The target is 3-deoxy-D-manno-octulosonate 8-phosphate phosphatase from Flavobacteriia.

Target sequence: MNYKIKLRNIKNFIFDVDGVFTNNSVMVFENEFIRTLNARDSYAVQYAAKLGYRIFIVTGGESTAVKKALLKLGVTEVYLESSNKLEVFNNLVVKHGVDPLETLYMGDDIPDIPLLQNVLLPCCPFDACIDVRKHVEYISPIKGGEGCVRDVIEQTLRVQENWLKDNAYTW

Starting minibinder sequence: SEIRALMRRYGDMSPAERDRAAELFVEIKREQKEEFLGGRSGEERVAAEQAWRDSPPYQLRVRFHNVMRRIDRE

Folding the sequences together gives this model.
């Protein structure tokens, strides 16, 4: 079955951070772990949010700076310190009225698998671990941190005829 | 009934037939959801979405989605 058929029904995006918005490396300092966000992913996130798509972040990480940056782009909510991502997903479904059968999730590692099994379109970046690749319907040709978030947002919006609308030309 | 018939046949379908079944899945699901929600918004819609997800029609869609995913991996 062609995964692009399911893109027509996506209204919600959910992303992990590490290995998805970022590569598989985190800079470790005494008081913080530093991450780099991809500017092309950031554009796609803010554009989709402006059009009314809901975007959620579920991460085991603790960075309030990453949370602040993503909320500034228009992400609906960021869940830090998510040791059990499926439980966080079940809670956000109730809190925000999210329909799992209208939801795309992208994750890259074993803790993502339970959540991947509970959404309409499970996705992963190109360099996701082998166990995750077996649980998704779409593997982005783009690695984590290199634009895989934009890849799935852009495809969804193109299929829904929402790419390059009037508000596409501003931040 | 239509969803149950598609679900039973899915494994024997050609790639084109599976694409058509997926199109019907998303179209029928969308129509039934909007009928159930009756144009509600805000907090009323959030509460009604939980009732929709607990409903038999929604749970049938969950089962069909799981069948499609399992078979498409084969």
């Amino acid at each position: 079955m062609n995964y692009k058929i399911k893109l027509r029904n996506i209204k919600n995006f959910i992303f992990d951070v590490d290995g998805v918005f970022t590569n598989n490396s985190v800079m470790v300092f005494e008081n913080e772990f530093i991450r780099t966000l991809n500017a092309r992913d950031s554009y796609a996130v803010q554009y989709a949010a402006k059009l009314g798509y809901r975007i959620f972040i579920v991460t085991g990480g603790e960075s309030t700076a990453v949370k602040k940056a993503l909320l500034k782009l228009g992400v609906t909510e960021v869940y830090l310190e998510s040791s059990n991502k499926l439980e966080v997903f079940n809670n956000l479904v109730v809190k925000h009225g999210v329909d799992p059968l209208e939801t795309l999730y992208m994750g890259d590692d074993i803790p993502d698998i339970p959540l991947l099994q509970n959404v309409l379109l499970p996705c992963c970046p190109f360099d996701a671990c082998i166990d995750v690749r077996k649980h998704v319907e779409y593997i982005s040709p783009i690695k984590g941190g290199e634009g895989c978030v934009r890849d799935v947002i852009e495809q969804t919006l193109r299929v829904q005829e929402n790419w390059l609308k009037d508000n596409a030309y501003t931040w | 009934s239509e969803i149950r018939a598609l679900m039973r046949r899915y494994g024997d379908m050609s790639p084109a037939e599976r694409d058509r079944a997926a199109e019907l899945f998303v179209e029928i699901k969308r129509e039934q959801k909007e009928e159930f929600l009756g144009g509600r918004s805000g907090e009323e819609r959030v509460a009604a979405e939980q009732a929709w997800r607990d409903s038999p029609p929604y749970q049938l869609r969950v089962r069909f989605h799981n069948v499609m995913r399992r078979i498409d991996r084969e």

All structures and effects on binding described here are computed, not measured.

## Trial 1

Q: What does Asp19Leu + Glu23Tyr + Lys29Gln do to the starting binder?

A: It is predicted to weaken binding. Gln29 hydrogen-bonds to target Asn9 and Leu101 but gives up lysine's salt bridges to target Asp99 and Glu102. Leu19 loses a hydrogen bond to the target's Asn2 backbone, and Tyr23 only grazes the surface. These losses may outweigh the gains.

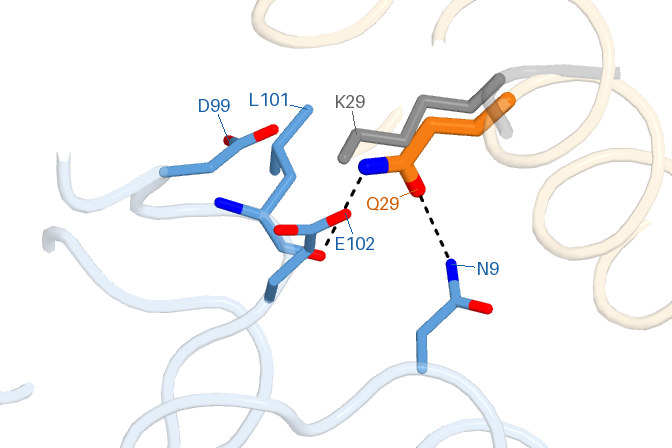
Lys29Gln near target Asn9, Asp99, Leu101 and Glu102, with the old side chain gray, the new one orange and target residues blue. These views use one predicted model apiece and draw its polar contacts as dashes; the text counts only contacts that most of the models share.

## Trial 2

Q: How does the starting design respond to Glu49His + Tyr58Phe + Arg61Trp?

A: Predicted binding weakens sharply, and no reliable bound arrangement emerges. Phe58 lacks the hydroxyl that bonds to target Asp99, while binder Glu49 and Arg61 have only marginal contacts to lose. The cause remains unclear.

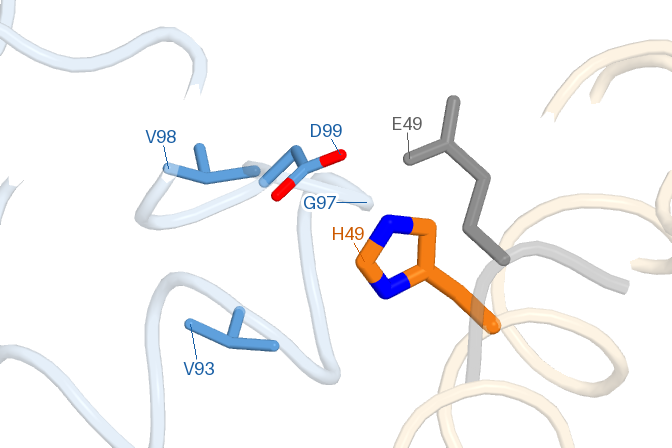
Glu49His beside target Gly97, Val98 and Asp99.

## Trial 3

Q: What follows from Asp19His + Val46Glu + Arg73Tyr?

A: The set is predicted to weaken binding greatly. His19 and Tyr73 still touch the target, but the hydrogen bonds to its backbone at Asn2 and His135 disappear, which may contribute. Glu46 makes no lasting contact.

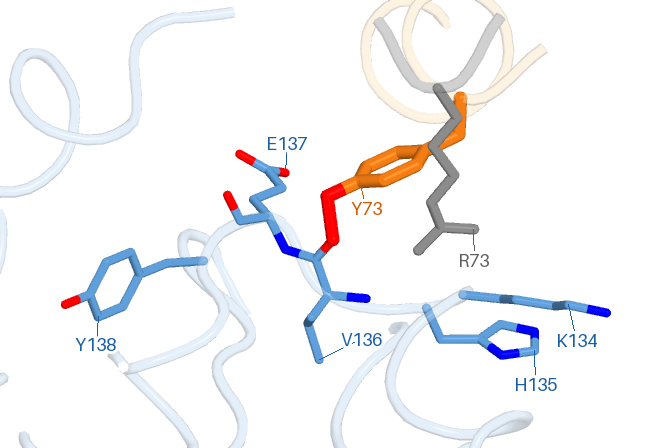
Arg73Tyr near target His135 and Glu137.

## Trial 4

Q: Does Glu2Val + Ala5Glu + Ser55Leu matter?

A: Yes, modelled binding is far weaker, and the binder cannot be placed with confidence. None of the original residues steadily touches the target, so contacts do not explain this.

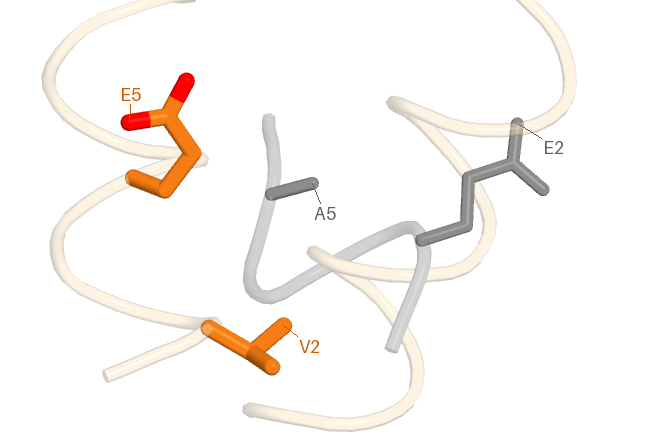
Glu2Val + Ala5Glu overlaid on the earlier design's pose, with no target residue close enough to draw.

## Trial 5

Q: What is the effect of Val46Leu + Arg53Leu?

A: The pair is predicted to strengthen binding, and this design becomes the current lead. Leu46 rests against target His96, which the shorter valine only brushes. Leu53 trades arginine's contacts with target Val93 and Val98 for packing against Asp99. Binder Gln50, Trp52 and Arg69 gain hydrogen bonds, suggesting a closer overall fit.

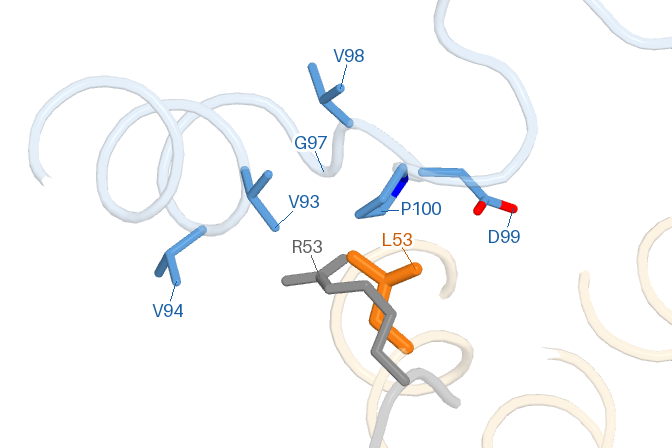
Arg53Leu among target Val93, Val98 and Asp99.

## Trial 6

Q: How does the current lead fare with Val26Leu + Arg30Ser + Ser41Gly?

A: Predicted binding strengthens, and all three mutations are kept. Where valine meets only target Asn9, Leu26 also reaches Ile5, Lys6 and Leu120, plausibly burying more nonpolar surface. The small Ser30 hydrogen-bonds to target Asn9, which arginine hardly engages. Gly41 lies in a binder loop without steady target contact.

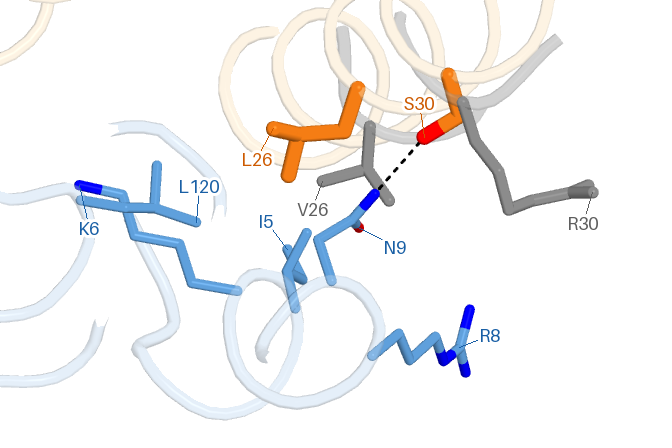
Val26Leu + Arg30Ser facing target Ile5, Lys6, Asn9 and Leu120.

## Trial 7

Q: What happens with Glu34Gln + Leu46Asn + Gln50Leu?

A: Binding is predicted to weaken severely, leaving no dependable model of the complex. In the current lead, Glu34 pairs with target Lys11, Leu46 contacts target His96, and Gln50 bonds to the target's Val94 backbone. Removing charge, nonpolar bulk and a hydrogen-bonding group together may be too much.

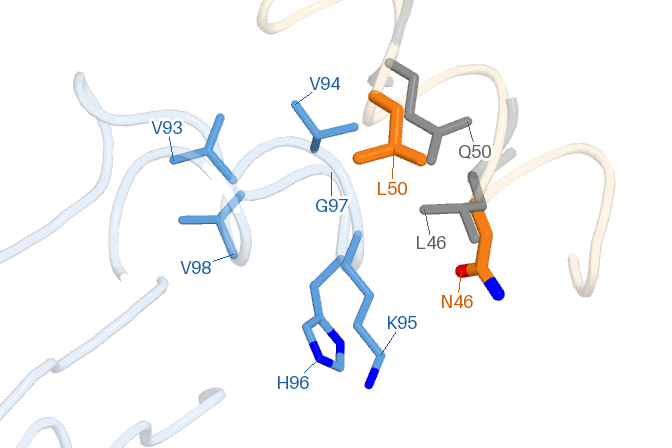
Leu46Asn + Gln50Leu overlaid on the earlier pose near target Val94 and His96.

## Trial 8

Q: How does Tyr58Ile + Arg69Lys compare with the current lead?

A: Computed binding is much weaker, with no trustworthy placement. Ile58 cannot keep tyrosine's hydrogen bond to target Asp99. Arg69, on binder helix 4, bonds to the target backbone at Gln117 and Val119 and pairs with Glu137. Lysine keeps the charge but may be unable to reproduce that network.

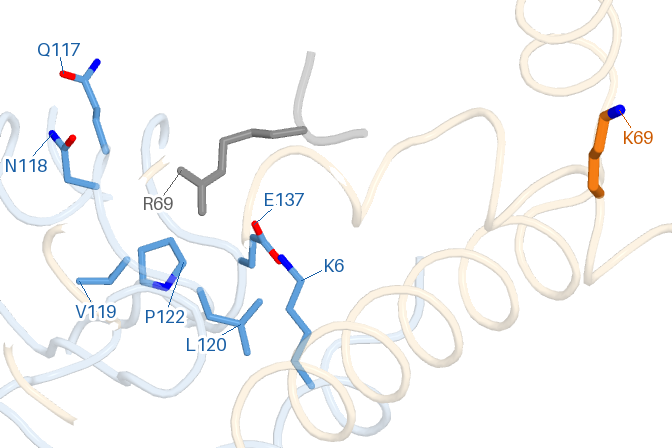
Arg69Lys overlaid on the earlier pose near target Gln117, Val119 and Glu137.

## Trial 9

Q: What does Asp19Glu + Leu46Ile change?

A: It is predicted to weaken binding greatly, and the bound position becomes uncertain. The longer Glu19 might miss the target's Asn2 backbone, and isoleucine's branching might fit poorly against target His96, but neither idea can be checked.

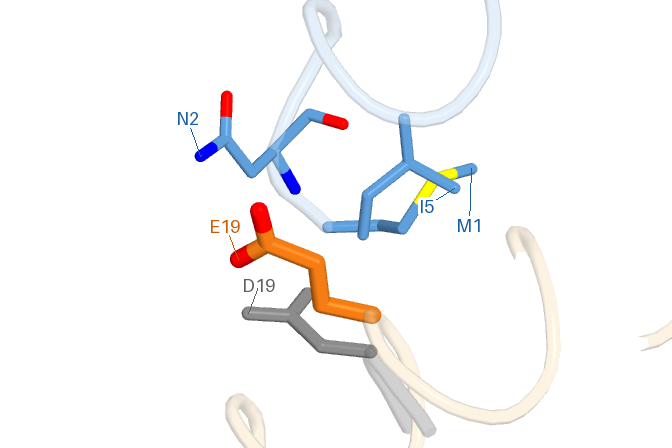
Asp19Glu overlaid on the earlier pose beside target Met1, Asn2 and Ile5.

## Trial 10

Q: What comes of Ala22Met + Ser30Lys?

A: Predicted binding weakens steeply, and no convincing complex forms. On binder helix 2, Ala22 touches target Met1 and Ser30 bonds to target Asn9. Long, flexible replacements may crowd this target helix.

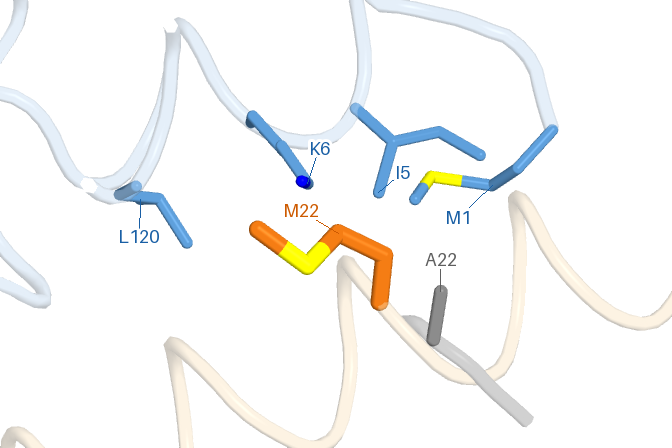
Ala22Met overlaid on the earlier pose near target Met1, Ile5 and Lys6.

## Trial 11

Q: How does Ala22Leu + Lys29Tyr + Arg61Phe fare?

A: It is predicted to strengthen binding and is carried forward. Leu22 extends beyond target Met1 to Ile5 and Lys6. Tyr29 gives up lysine's salt bridges but hydrogen-bonds to target Asp99 and lies against both it and Leu101. Phe61, like arginine, only skims target Leu101. Added packing is a plausible source of the gain.

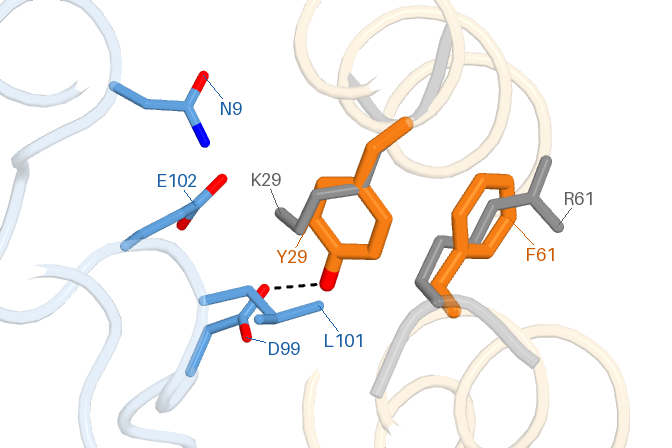
Lys29Tyr + Arg61Phe near target Asp99, Leu101 and Glu102.

## Trial 12

Q: What does Leu22Ala + Phe61Gln + Glu74Gln do to the current lead?

A: Modelled binding weakens. Ala22 keeps target Ile5 but loses Met1 and Lys6, and binder Tyr58 loses its bond to target Asp99. Binder positions 61 and 74 have little or no contact either way, so the smaller side chain at 22 is the likeliest cause.

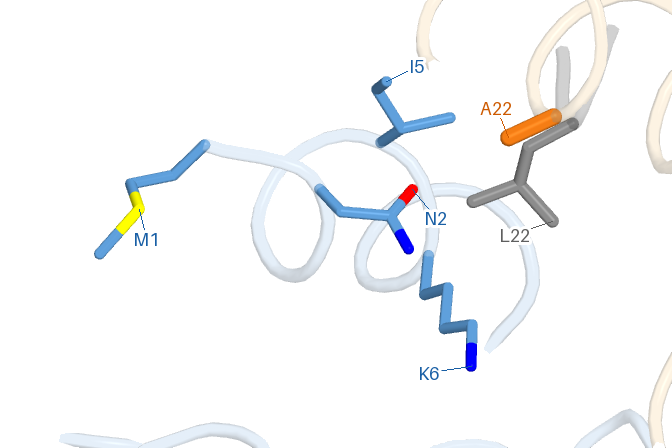
Leu22Ala beside target Met1, Ile5 and Lys6.

## Trial 13

Q: What results from Leu26Val + Tyr29Lys + Phe61Arg?

A: Restoring these starting residues is predicted to weaken binding. Lys29 regains salt bridges to target Asp99 and Glu102, but Val26 reaches only target Asn9. The charge pairs apparently do not repay the lost packing.

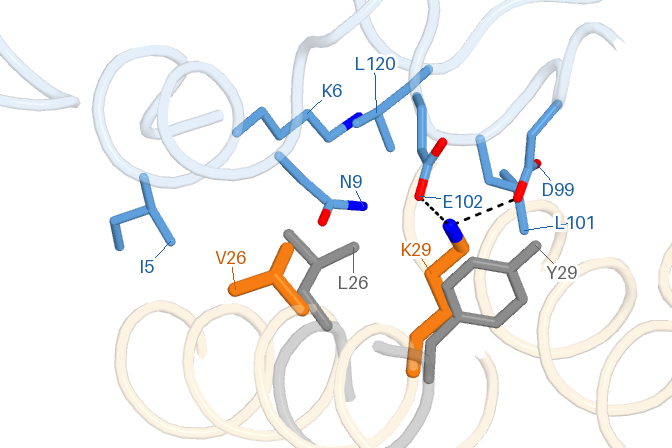
Leu26Val + Tyr29Lys near target Ile5, Asn9, Asp99 and Glu102.

## Trial 14

Q: Does Gly41Ser + Tyr58Ser + Arg73Ala make a difference?

A: Predicted binding is about the same, and the current lead stays. Ser58 loses tyrosine's contacts with target Asp99 and Leu101, Ala73 loses the bond to target His135, and Ser41 remains unengaged. Those interactions appear dispensable here.

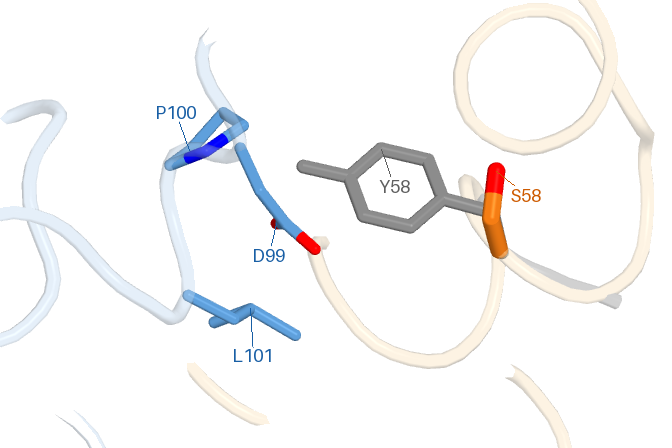
Tyr58Ser near target Asp99, Pro100 and Leu101.

## Trial 15

Q: What is the effect of Glu34Ala + Glu35Ala?

A: Computed binding hardly changes, and the pair is not kept. Binder Glu35 has no steady contact to lose. The salt bridge from Glu34 to target Lys11 goes, but binder Arg45 also stops approaching that lysine, perhaps offsetting the loss by easing repulsion.

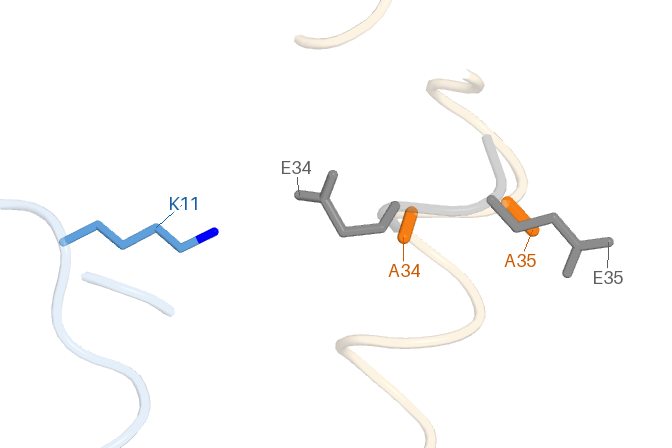
Glu34Ala + Glu35Ala with target Lys11.

## Trial 16

Q: How does the current lead respond to Leu46Ala + Tyr58His?

A: Binding is predicted to stay roughly level, so the current lead stands. His58 keeps the hydrogen bond to target Asp99 but leaves Leu101, and Ala46 no longer reaches target His96. Neither packing contact seems essential in this design.

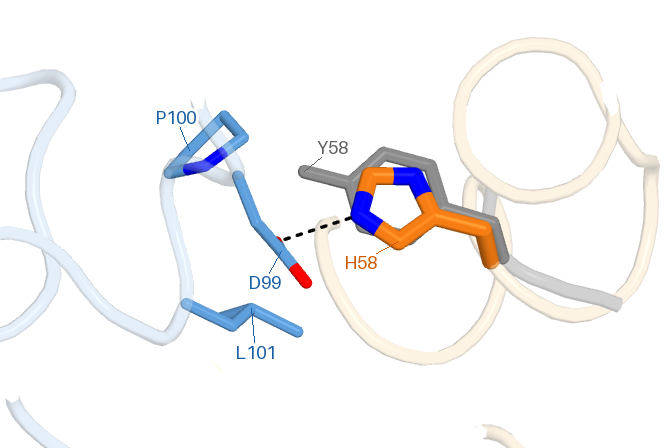
Tyr58His beside target Asp99 and Leu101.

## Trial 17

Q: What happens with Leu46Met + Leu53Val + Arg69His?

A: A large weakening of binding is predicted. Met46 still meets target His96, and Val53 still meets target Asp99. His69, however, contacts only target Glu137, losing arginine's salt bridge and its bonds to the target backbone at Gln117, Val119 and Leu120. That loss is the likeliest explanation.

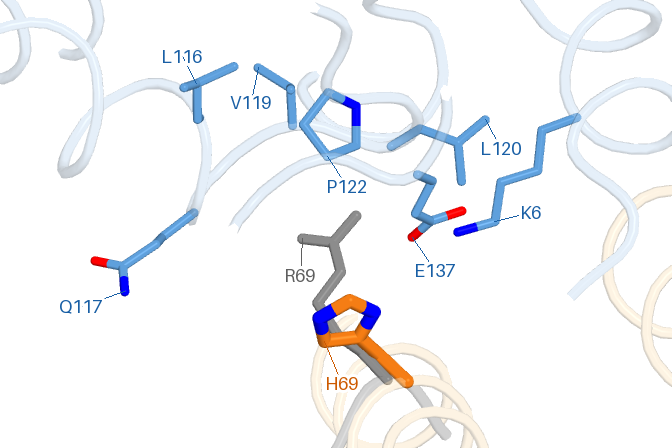
Arg69His near target Gln117, Val119, Leu120 and Glu137.

## Trial 18

Q: What does Pro57Gln + Tyr58Ala + Arg73Ala do?

A: It leaves predicted binding essentially unchanged and is not adopted. Binder position 57 has no steady contact before or after. The alanines give up hydrogen bonds to target Asp99 and His135, again suggesting that these add little.

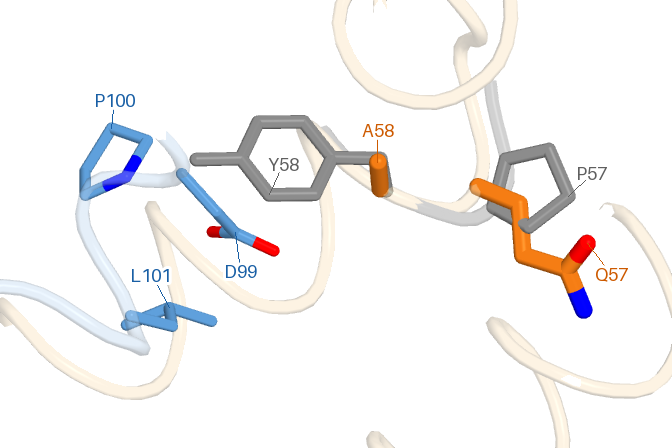
Pro57Gln + Tyr58Ala near target Asp99, Pro100 and Leu101.

## The final design

The best design comes from trial 11 and is predicted to bind far more strongly than the start. It carries Ala22Leu + Val26Leu + Lys29Tyr + Arg30Ser + Ser41Gly + Val46Leu + Arg53Leu + Arg61Phe.

Final sequence: SEIRALMRRYGDMSPAERDRALELFLEIYSEQKEEFLGGRGGEERLAAEQAWLDSPPYQLFVRFHNVMRRIDRE

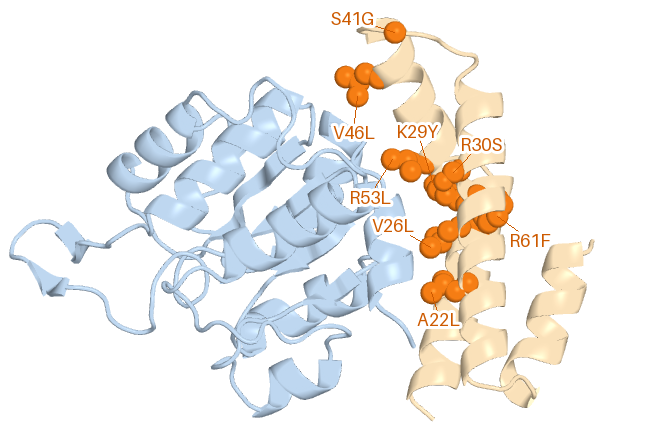
The final complex, with the target pale blue, the binder pale orange and side chains that differ from the start as orange spheres.

## What this target wants

Because mutations come in groups, each position's role is an inference. On binder helix 2, the predictions favor leucines at 22 and 26, covering the target patch of Met1, Ile5, Lys6 and Leu120. Around them they favor Asp19 for the target's Asn2 backbone, Tyr29 for target Asp99 and Leu101, and a small, polar Ser30 for target Asn9.

On binder helix 3, they favor Leu53 against target Gly97 and Asp99, with Gln50 near target Val94. On helix 4, they favor Arg69, whose branched, charged tip can bond to the target backbone while pairing with Glu137. In the final design, binder positions 34, 35, 46, 58 and 73 tolerate alanine.

The predictions argue against shrinking the leucines at binder positions 22 and 26, pairing Met22 with Lys30, or replacing Asp19 or Arg69, even with a residue of the same charge.